# Mutations in a nanobody modelled against a Burkholderiales DUF4440 protein

The starting design was a 126-residue nanobody (VHH) that sat against a DUF4440 domain-containing protein from Burkholderiales through two binding loops, CDR2 and CDR3.

Target sequence: MNLNLNLNQAIEKLQTLCRQGDAAVLHREMFCADCSINGEGTPVITVGGDLLPMLTDMLKITPHLSIRSVRTVAINEGAAITWLEWTSPPAGGAGDQIAMRSLTAWRKEQDGWRIAADMYGFGPFAGN

Starting nanobody: QVQLVESGGGSVQAGGSLRLSCAASGNISSIKIVGWFRQAPGKEREGVAALNTRYLATYYADSVKGRFTVSLDNAKNTVYLQMNSLKPEDTALYYCAASGRNRFNLKPNPEQYDYWGQGTQVTVSA

Backbone model:
Amino acid sequence: MNLNLNLNQAIEKLQTLCRQGDAAVLHREMFCADCSINGEGTPVITVGGDLLPMLTDMLKITPHLSIRSVRTVAINEGAAITWLEWTSPPAGGAGDQIAMRSLTAWRKEQDGWRIAADMYGFGPFAGN
Amino acid sequence: QVQLVESGGGSVQAGGSLRLSCAASGNISSIKIVGWFRQAPGKEREGVAALNTRYLATYYADSVKGRFTVSLDNAKNTVYLQMNSLKPEDTALYYCAASGRNRFNLKPNPEQYDYWGQGTQVTVSA
Repeated sequence: MNLNLNLNQAIEKLQTLCRQGDAAVLHREMFCADCSINGEGTPVITVGGDLLPMLTDMLKITPHLSIRSVRTVAINEGAAITWLEWTSPPAGGAGDQIAMRSLTAWRKEQDGWRIAADMYGFGPFAGN
Repeated sequence: QVQLVESGGGSVQAGGSLRLSCAASGNISSIKIVGWFRQAPGKEREGVAALNTRYLATYYADSVKGRFTVSLDNAKNTVYLQMNSLKPEDTALYYCAASGRNRFNLKPNPEQYDYWGQGTQVTVSA
């Protein structure tokens, strides 16, 4: 299959909304209503509206979040997976640079791509 | 393994200030989160503040926000809790605790902490 998907606009929108710092807007615009996420340090899968506190916590400490796709895997015209690296300087200007790596599943909805599922850990991909 | 030792507790009148210290020793490089908890007689242990030692992000419970400040001295491997404008309801045994697991959510939950100090008493008289 020669499926050539370009998620760059969706990733740029995600990055922009993260930098704007409004977790409710970020959640509404970039996450599927049934989105599920698990992250390092948290033993549970968080779903749907319960993501809002999680996103709020993330945005609080990542004021200048940059997101790049290390690899994009097209599944079909309406579904893709991205391996993302997320980085930010710390909120107070002191402390270590924040780095996360994720496997992010995307679904195309009527008005654009949204995140359907995500699993993340702290630290960059190896070799960086 | 990590050892935590609190100090700085004592008695003070309402409106006063105290600074608690939490000195860490042992495998301190494994510590990602330090939290402050308190327990008053007949009540459950509650989280009052937390610090992510890598990103220096902080959390404060609503009951202490604006009055308490948590900070880190890396050179001394010590986390401080500065307590200002103290009230009688702040009277409690205060514990520091540490977690080796990094996370965004700093709201303290005792079950998420691996190491605990012995506690230091804070008494605030009216």

Residues are numbered sequentially along each chain, not by an antibody scheme. In CDR2, Arg54 formed a backbone-to-backbone hydrogen bond with target Asp96, and Tyr55 lay against target strand residues Ile98 and Phe122. Binder Leu56 touched a target loop at Ala94 and Gly95, while binder Ala57 met Ile61 on a target helix. In CDR3, Asn102 rested on target Phe122, and Phe104 occupied a mostly hydrophobic target patch formed by Asp57, Met58, Ile61, Met100, Tyr120 and Phe122.

Each nanobody mutant was made from and compared with the incumbent, the best design up to that point. All structures and effects are model predictions, untested by experiment.

Mutant 1. Changing Leu56 to Ser decreased predicted affinity. Leucine had covered target Ala94 and Gly95, and serine may have been too short to do so, although the mutant could not be placed reliably on the target.

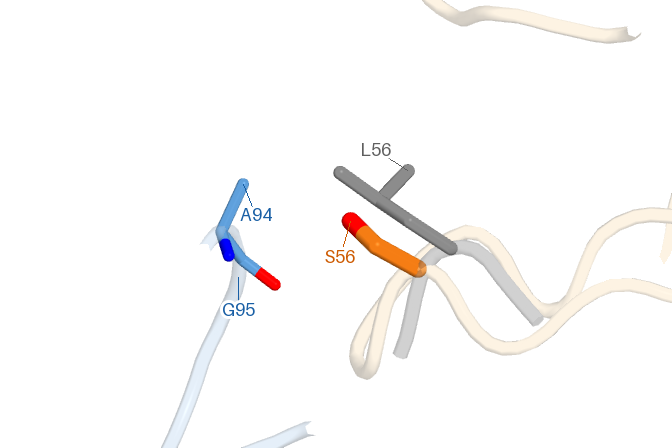
Leu56 to Ser beside target Ala94 and Gly95, with the old side chain gray, the new one orange and target residues blue. Here and below, any dashes link polar atoms that lie close in one sampled model; the description keeps to bonds found in a majority of the models.

Mutant 2. Together, Arg54 to Leu, Tyr55 to Gly and Leu56 to Tyr caused a large decrease in predicted affinity. The original residues had contacted target Ala94, Gly95, Asp96, Ile98 and Phe122. No dependable pose emerged, and the loss could not be assigned to any one mutation.

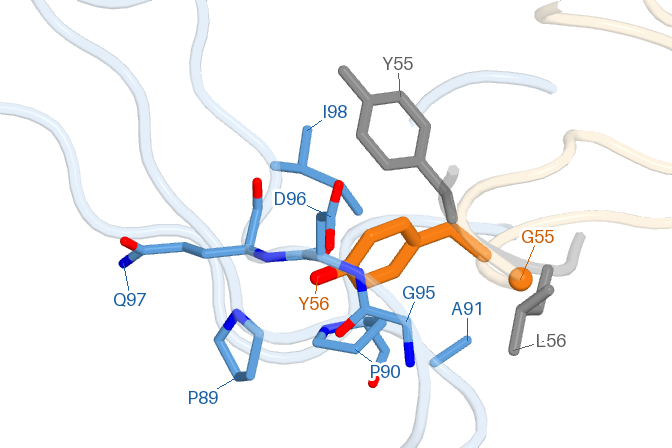
Tyr55 to Gly and Leu56 to Tyr, overlaid on the earlier design's pose near target Pro90, Gly95, Asp96 and Ile98.

Mutant 3. Predicted affinity fell with Arg103 to Asn. The arginine had only grazed target Glu40, Gly41 and Phe122, and the mutant's placement was uncertain, so the contacts did not explain the result.

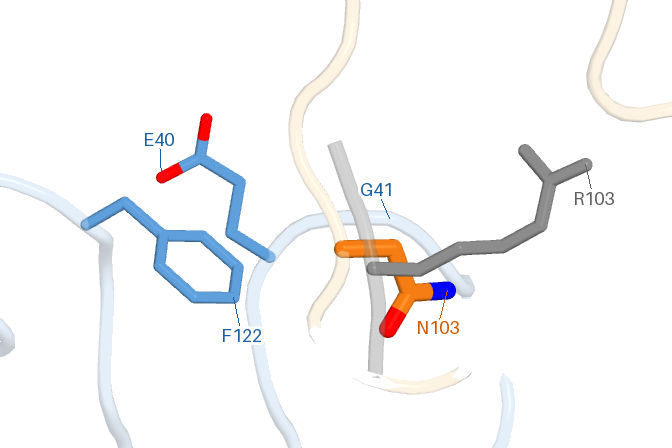
Arg103 to Asn with target Glu40, Gly41 and Phe122.

Mutant 4. Ala57 to Val increased predicted affinity, and this mutant became the incumbent. Both residues touched target Ile61, but valine's extra methyl groups probably covered that hydrophobic side chain more fully. Binder Arg54 also gained a salt bridge with target Asp96.

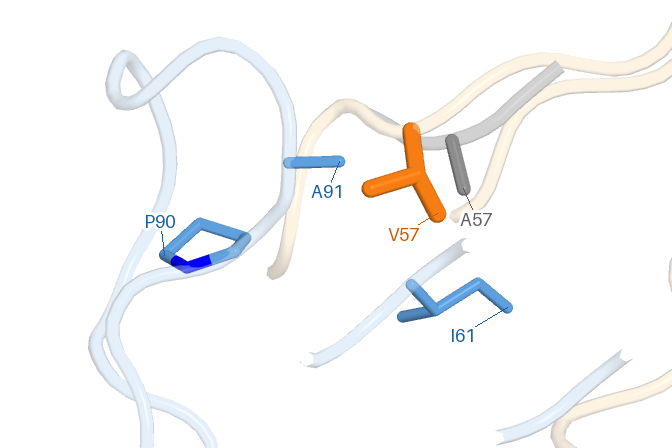
Ala57 to Val near target Ile61, Pro90 and Ala91.

Mutant 5. With Tyr55 to Phe, predicted affinity decreased. The ring still lay on target Ile98 and Phe122 but no longer touched Asp96, whose salt bridge with binder Arg54 also disappeared. The tyrosine hydroxyl may therefore have helped seat CDR2 against this target loop.

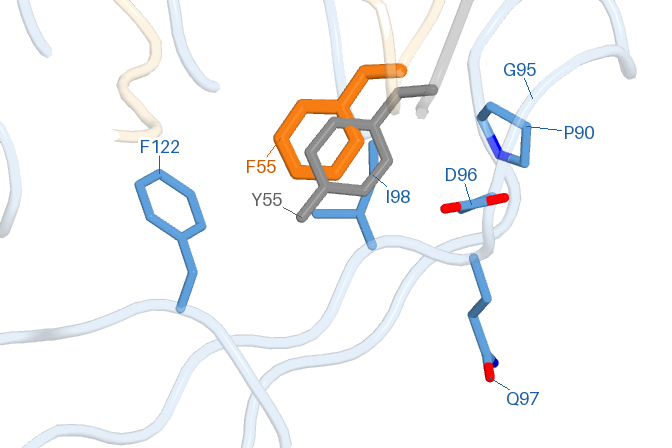
Tyr55 to Phe beside target Asp96, Ile98 and Phe122.

Mutant 6. Phe104 to Trp lowered predicted affinity. Tryptophan kept target Met58, Met100, Tyr120 and Phe122 and reached Thr62, but lost Asp57 and Ile61. Binder Tyr55 meanwhile exchanged target Phe122 for Gln97. The larger ring seemed to fit only by disturbing the surrounding packing.

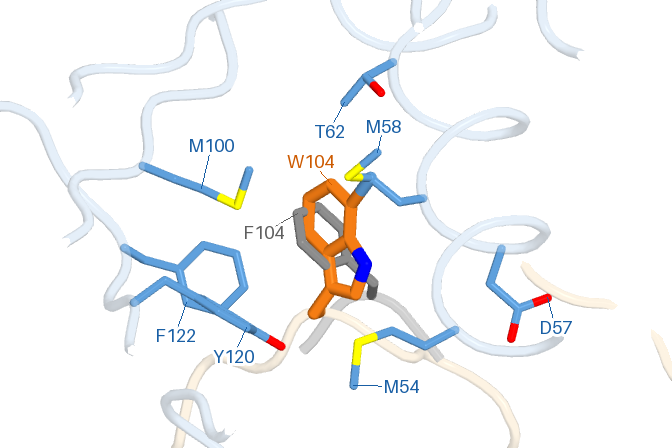
Phe104 to Trp among target Met58, Thr62, Met100, Tyr120 and Phe122.

Mutant 7. Val57 to Arg sharply decreased predicted affinity. Valine had rested on target Ile61, a nonpolar surface probably ill suited to a long, charged side chain. The mutant had no well-defined position on the target.

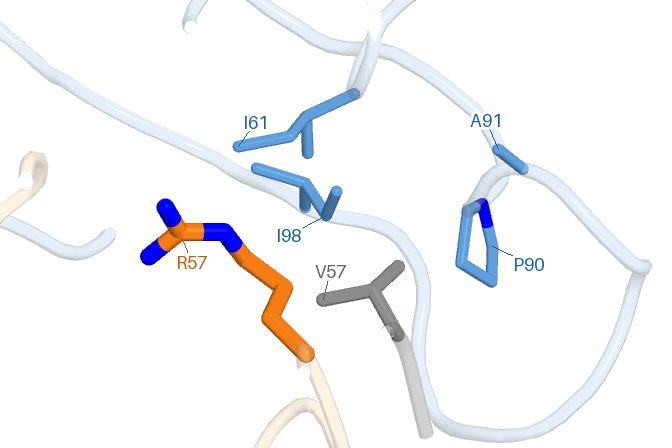
Val57 to Arg near target Ile61, Pro90, Ala91 and Ile98.

Mutant 8. A large decrease in predicted affinity followed Tyr55 to Lys. Tyrosine had spanned target Asp96, Ile98 and Phe122, whereas lysine's contacts could not be established. Since phenylalanine had cost less, the aromatic ring appeared to matter in addition to the hydroxyl.

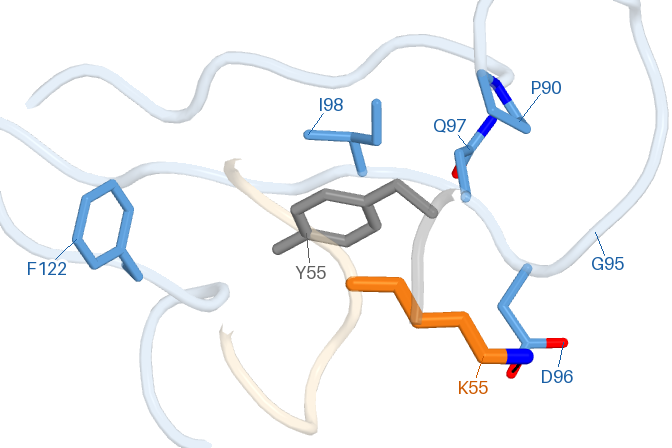
Tyr55 to Lys beside target Asp96, Ile98 and Phe122.

Mutant 9. Predicted affinity rose with Phe104 to Ile, which joined Val57 in the incumbent. Isoleucine retained target Met58, Ile61, Met100 and Phe122 while giving up Asp57 and Tyr120. Binder Tyr55 gained target Gln97, and binder Val57 gained target Pro90. The smaller hydrophobic residue may have let CDR2 settle closer, even though binder Lys65 now approached the like charge of target Lys60.

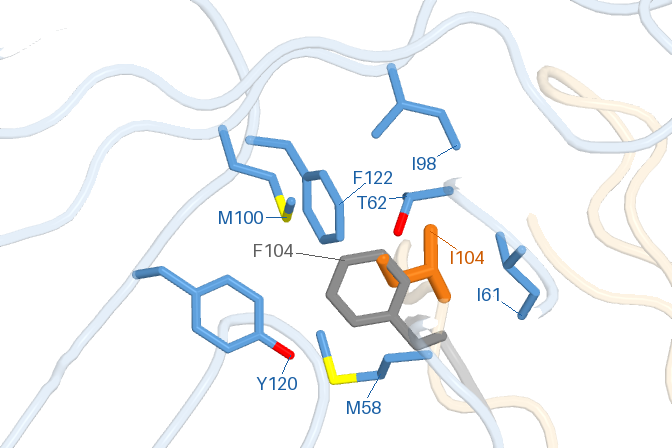
Phe104 to Ile among target Met58, Ile61, Met100, Tyr120 and Phe122.

Mutant 10. The combination of Leu56 to Gln, Arg101 to Leu and Asn109 to Ile increased predicted affinity, and all three were carried forward. Gln56 preserved the contacts with target Ala94 and Gly95. Arg101 had brushed target Gly41, whereas Leu101 had no stable target partner. Ile109 reached target Pro43, a nonpolar contact that asparagine had lacked.

Elsewhere, target Asp57 gained a hydrogen bond from binder Asn105 and a salt bridge with binder Lys107, and the two lysines brought together in mutant 9 separated. Binder Ile104 exchanged target Met100 for Ile98, and binder Leu106 lost target Ile61. CDR3 appeared to have resettled, but no single mutation could be credited.

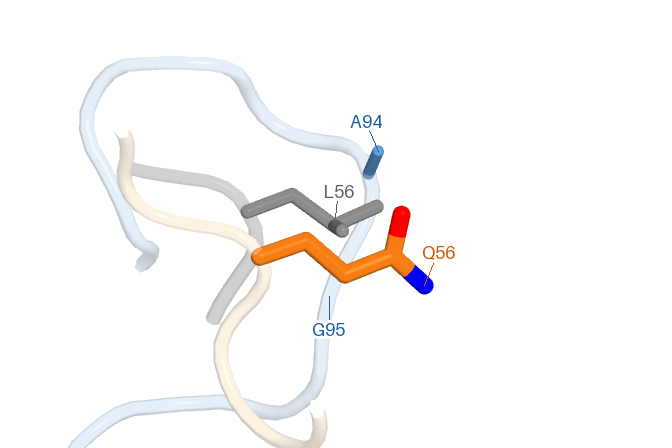
Leu56 to Gln beside target Ala94 and Gly95.

Mutant 11. Asn102 to Ser greatly reduced predicted affinity. Asparagine had lain against target Phe122, which the shorter serine may have failed to reach. The modelled complex was too uncertain to confirm this.

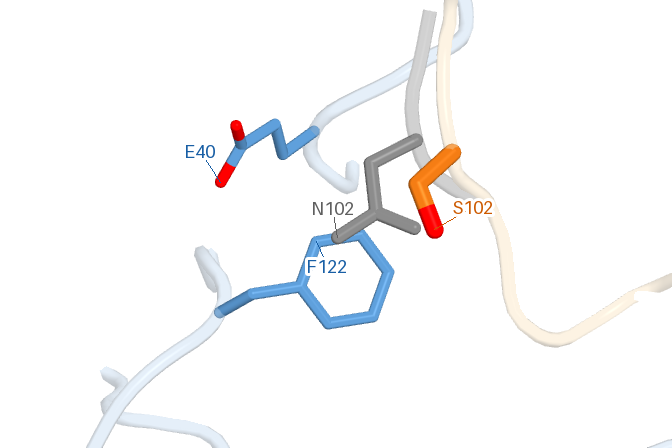
Asn102 to Ser with target Glu40 and Phe122.

Mutant 12. For Arg54 to Asn, predicted affinity dropped steeply. The backbone hydrogen bond with target Asp96 survived, but the packing and salt bridge with that residue did not. This suggested that arginine's length and positive charge contributed beyond the backbone pairing.

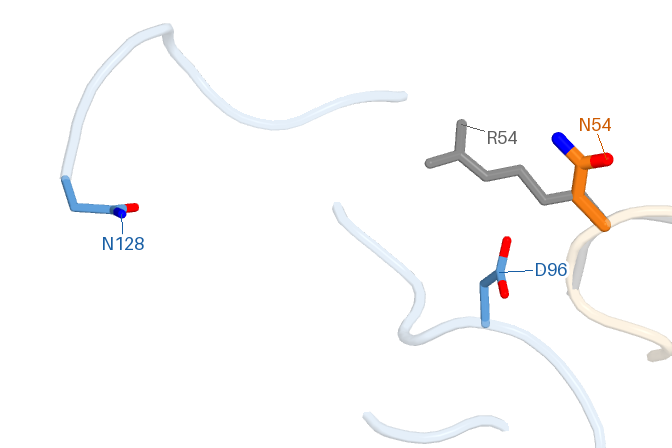
Arg54 to Asn near target Asp96 and Asn128.

Mutant 13. Combining Tyr55 to Phe, Arg103 to Lys and Asn105 to Thr strongly decreased predicted affinity. Phe55 lost target Asp96 and Gln97, Lys103 kept target Gly41, and Thr105 made only glancing contact with target Asp57 in place of a hydrogen bond. Packing also lapsed between binder Arg54 and target Asp96 and between binder Val57 and target Pro90, while binder Ile104 traded target Ile98 for Asp57. Phe55 had been unfavorable alone, but its share of this loss was unresolved.

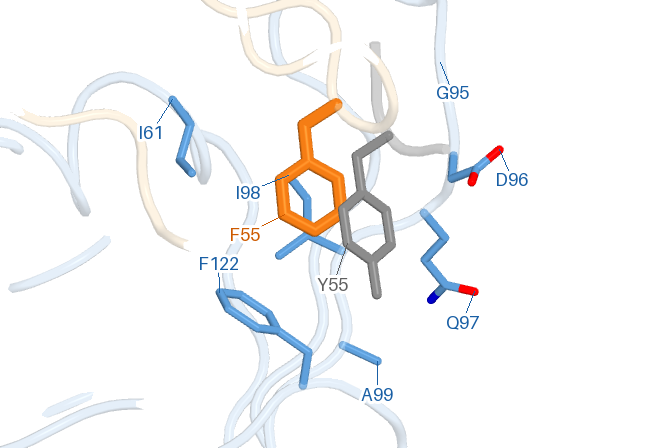
Tyr55 to Phe beside target Asp96, Gln97, Ile98 and Phe122.

Mutant 14. Arg54 to Phe produced a large decrease in predicted affinity. No reliable pose was obtained, but phenylalanine cannot replace arginine's salt bridge with target Asp96, so bulk alone seemed insufficient here.

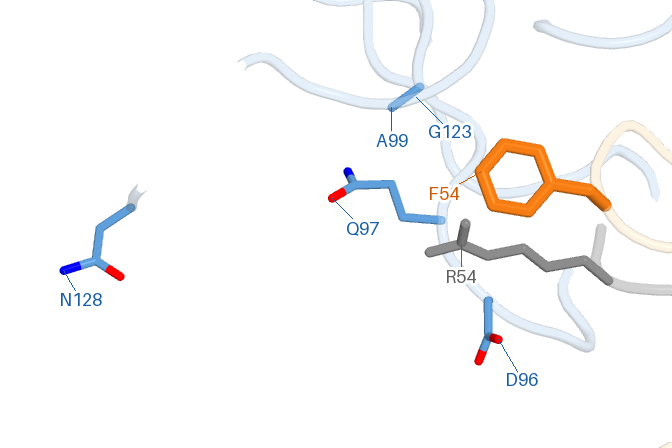
Arg54 to Phe near target Asp96, Gln97, Ala99 and Asn128.

Mutant 15. Predicted affinity fell sharply with Asn105 to Arg. Arginine replaced the hydrogen bond to target Asp57 with a salt bridge and also touched target Pro53 and Met54. However, binder Lys107 lost its own bridge to Asp57, and binder Ile104 shifted from target Ile61 and Ile98 to Met100 and Tyr120. Binder Leu101 gained target Gly41. The new contacts apparently did not compensate for the rearrangement of CDR3.

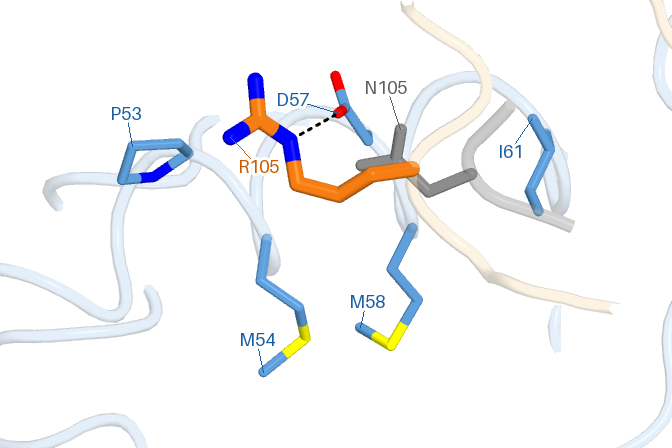
Asn105 to Arg with target Pro53, Met54, Asp57, Met58 and Ile61.

Mutant 16. Arg54 to Lys decreased predicted affinity. Lysine kept the backbone bond, packing and salt bridge with target Asp96, which may explain why it cost less than asparagine or phenylalanine. The differences lay in CDR3, where Asn105 and Lys107 lost their bonds to target Asp57 and Ile104 exchanged target Ile98 for Met100. How the mutation caused these shifts was unclear.

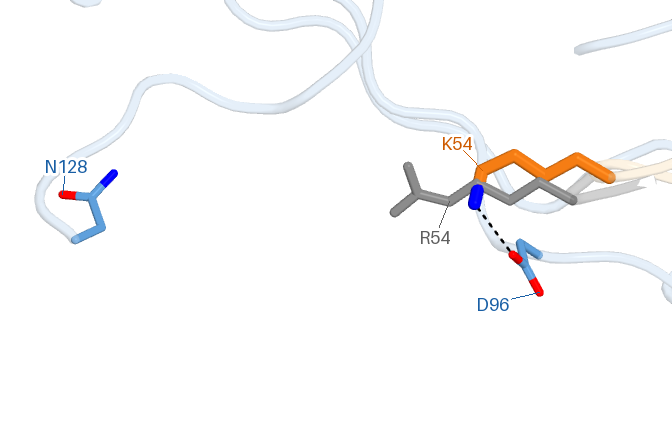
Arg54 to Lys near target Asp96 and Asn128.

The best design overall was mutant 10, carrying Leu56 to Gln, Ala57 to Val, Arg101 to Leu, Phe104 to Ile and Asn109 to Ile. Its predicted affinity was far higher than that of the starting design, and its interface was modelled with moderate confidence.

Final nanobody: QVQLVESGGGSVQAGGSLRLSCAASGNISSIKIVGWFRQAPGKEREGVAALNTRYQVTYYADSVKGRFTVSLDNAKNTVYLQMNSLKPEDTALYYCAASGLNRINLKPIPEQYDYWGQGTQVTVSA

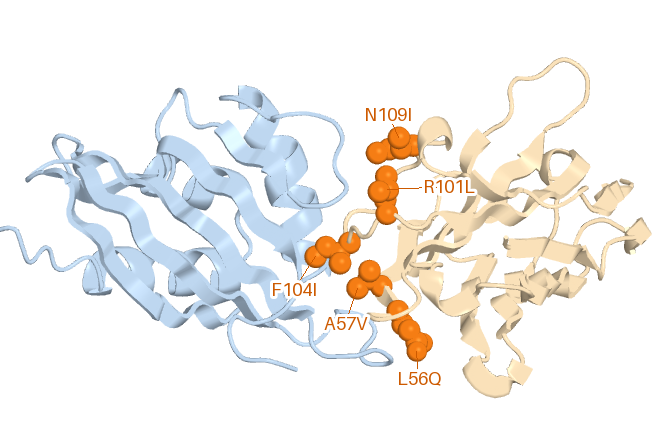
The final complex, with the target pale blue, the binder pale orange and side chains that differ from the start as orange spheres.

In CDR2, the predictions favored a positive residue at position 54 opposite target Asp96, with arginine preferred to lysine. They favored tyrosine at 55, reaching from that aspartate to target Ile98 and Phe122, and a compact hydrophobic valine at 57 against target Ile61 and Pro90. At 56, both leucine and glutamine covered target Ala94 and Gly95.

In CDR3, they favored isoleucine over larger aromatic residues at 104, facing target Met58, Ile61, Ile98 and Phe122, along with asparagine at 102 and arginine at 103. The best design also paired binder Asn105 and Lys107 with target Asp57, set binder Ile109 on target Pro43 and hydrogen-bonded binder Gln112 to the backbone of target Gly41, although positions 107, 109 and 112 were never varied alone.

The predictions argued against removing the binder's charge at 54, losing the ring or hydroxyl at 55, shortening the side chains at 56, 102 or 103, and placing arginine at 57 or 105. A new contact, even a salt bridge, did not ensure higher predicted affinity when neighboring contacts were lost.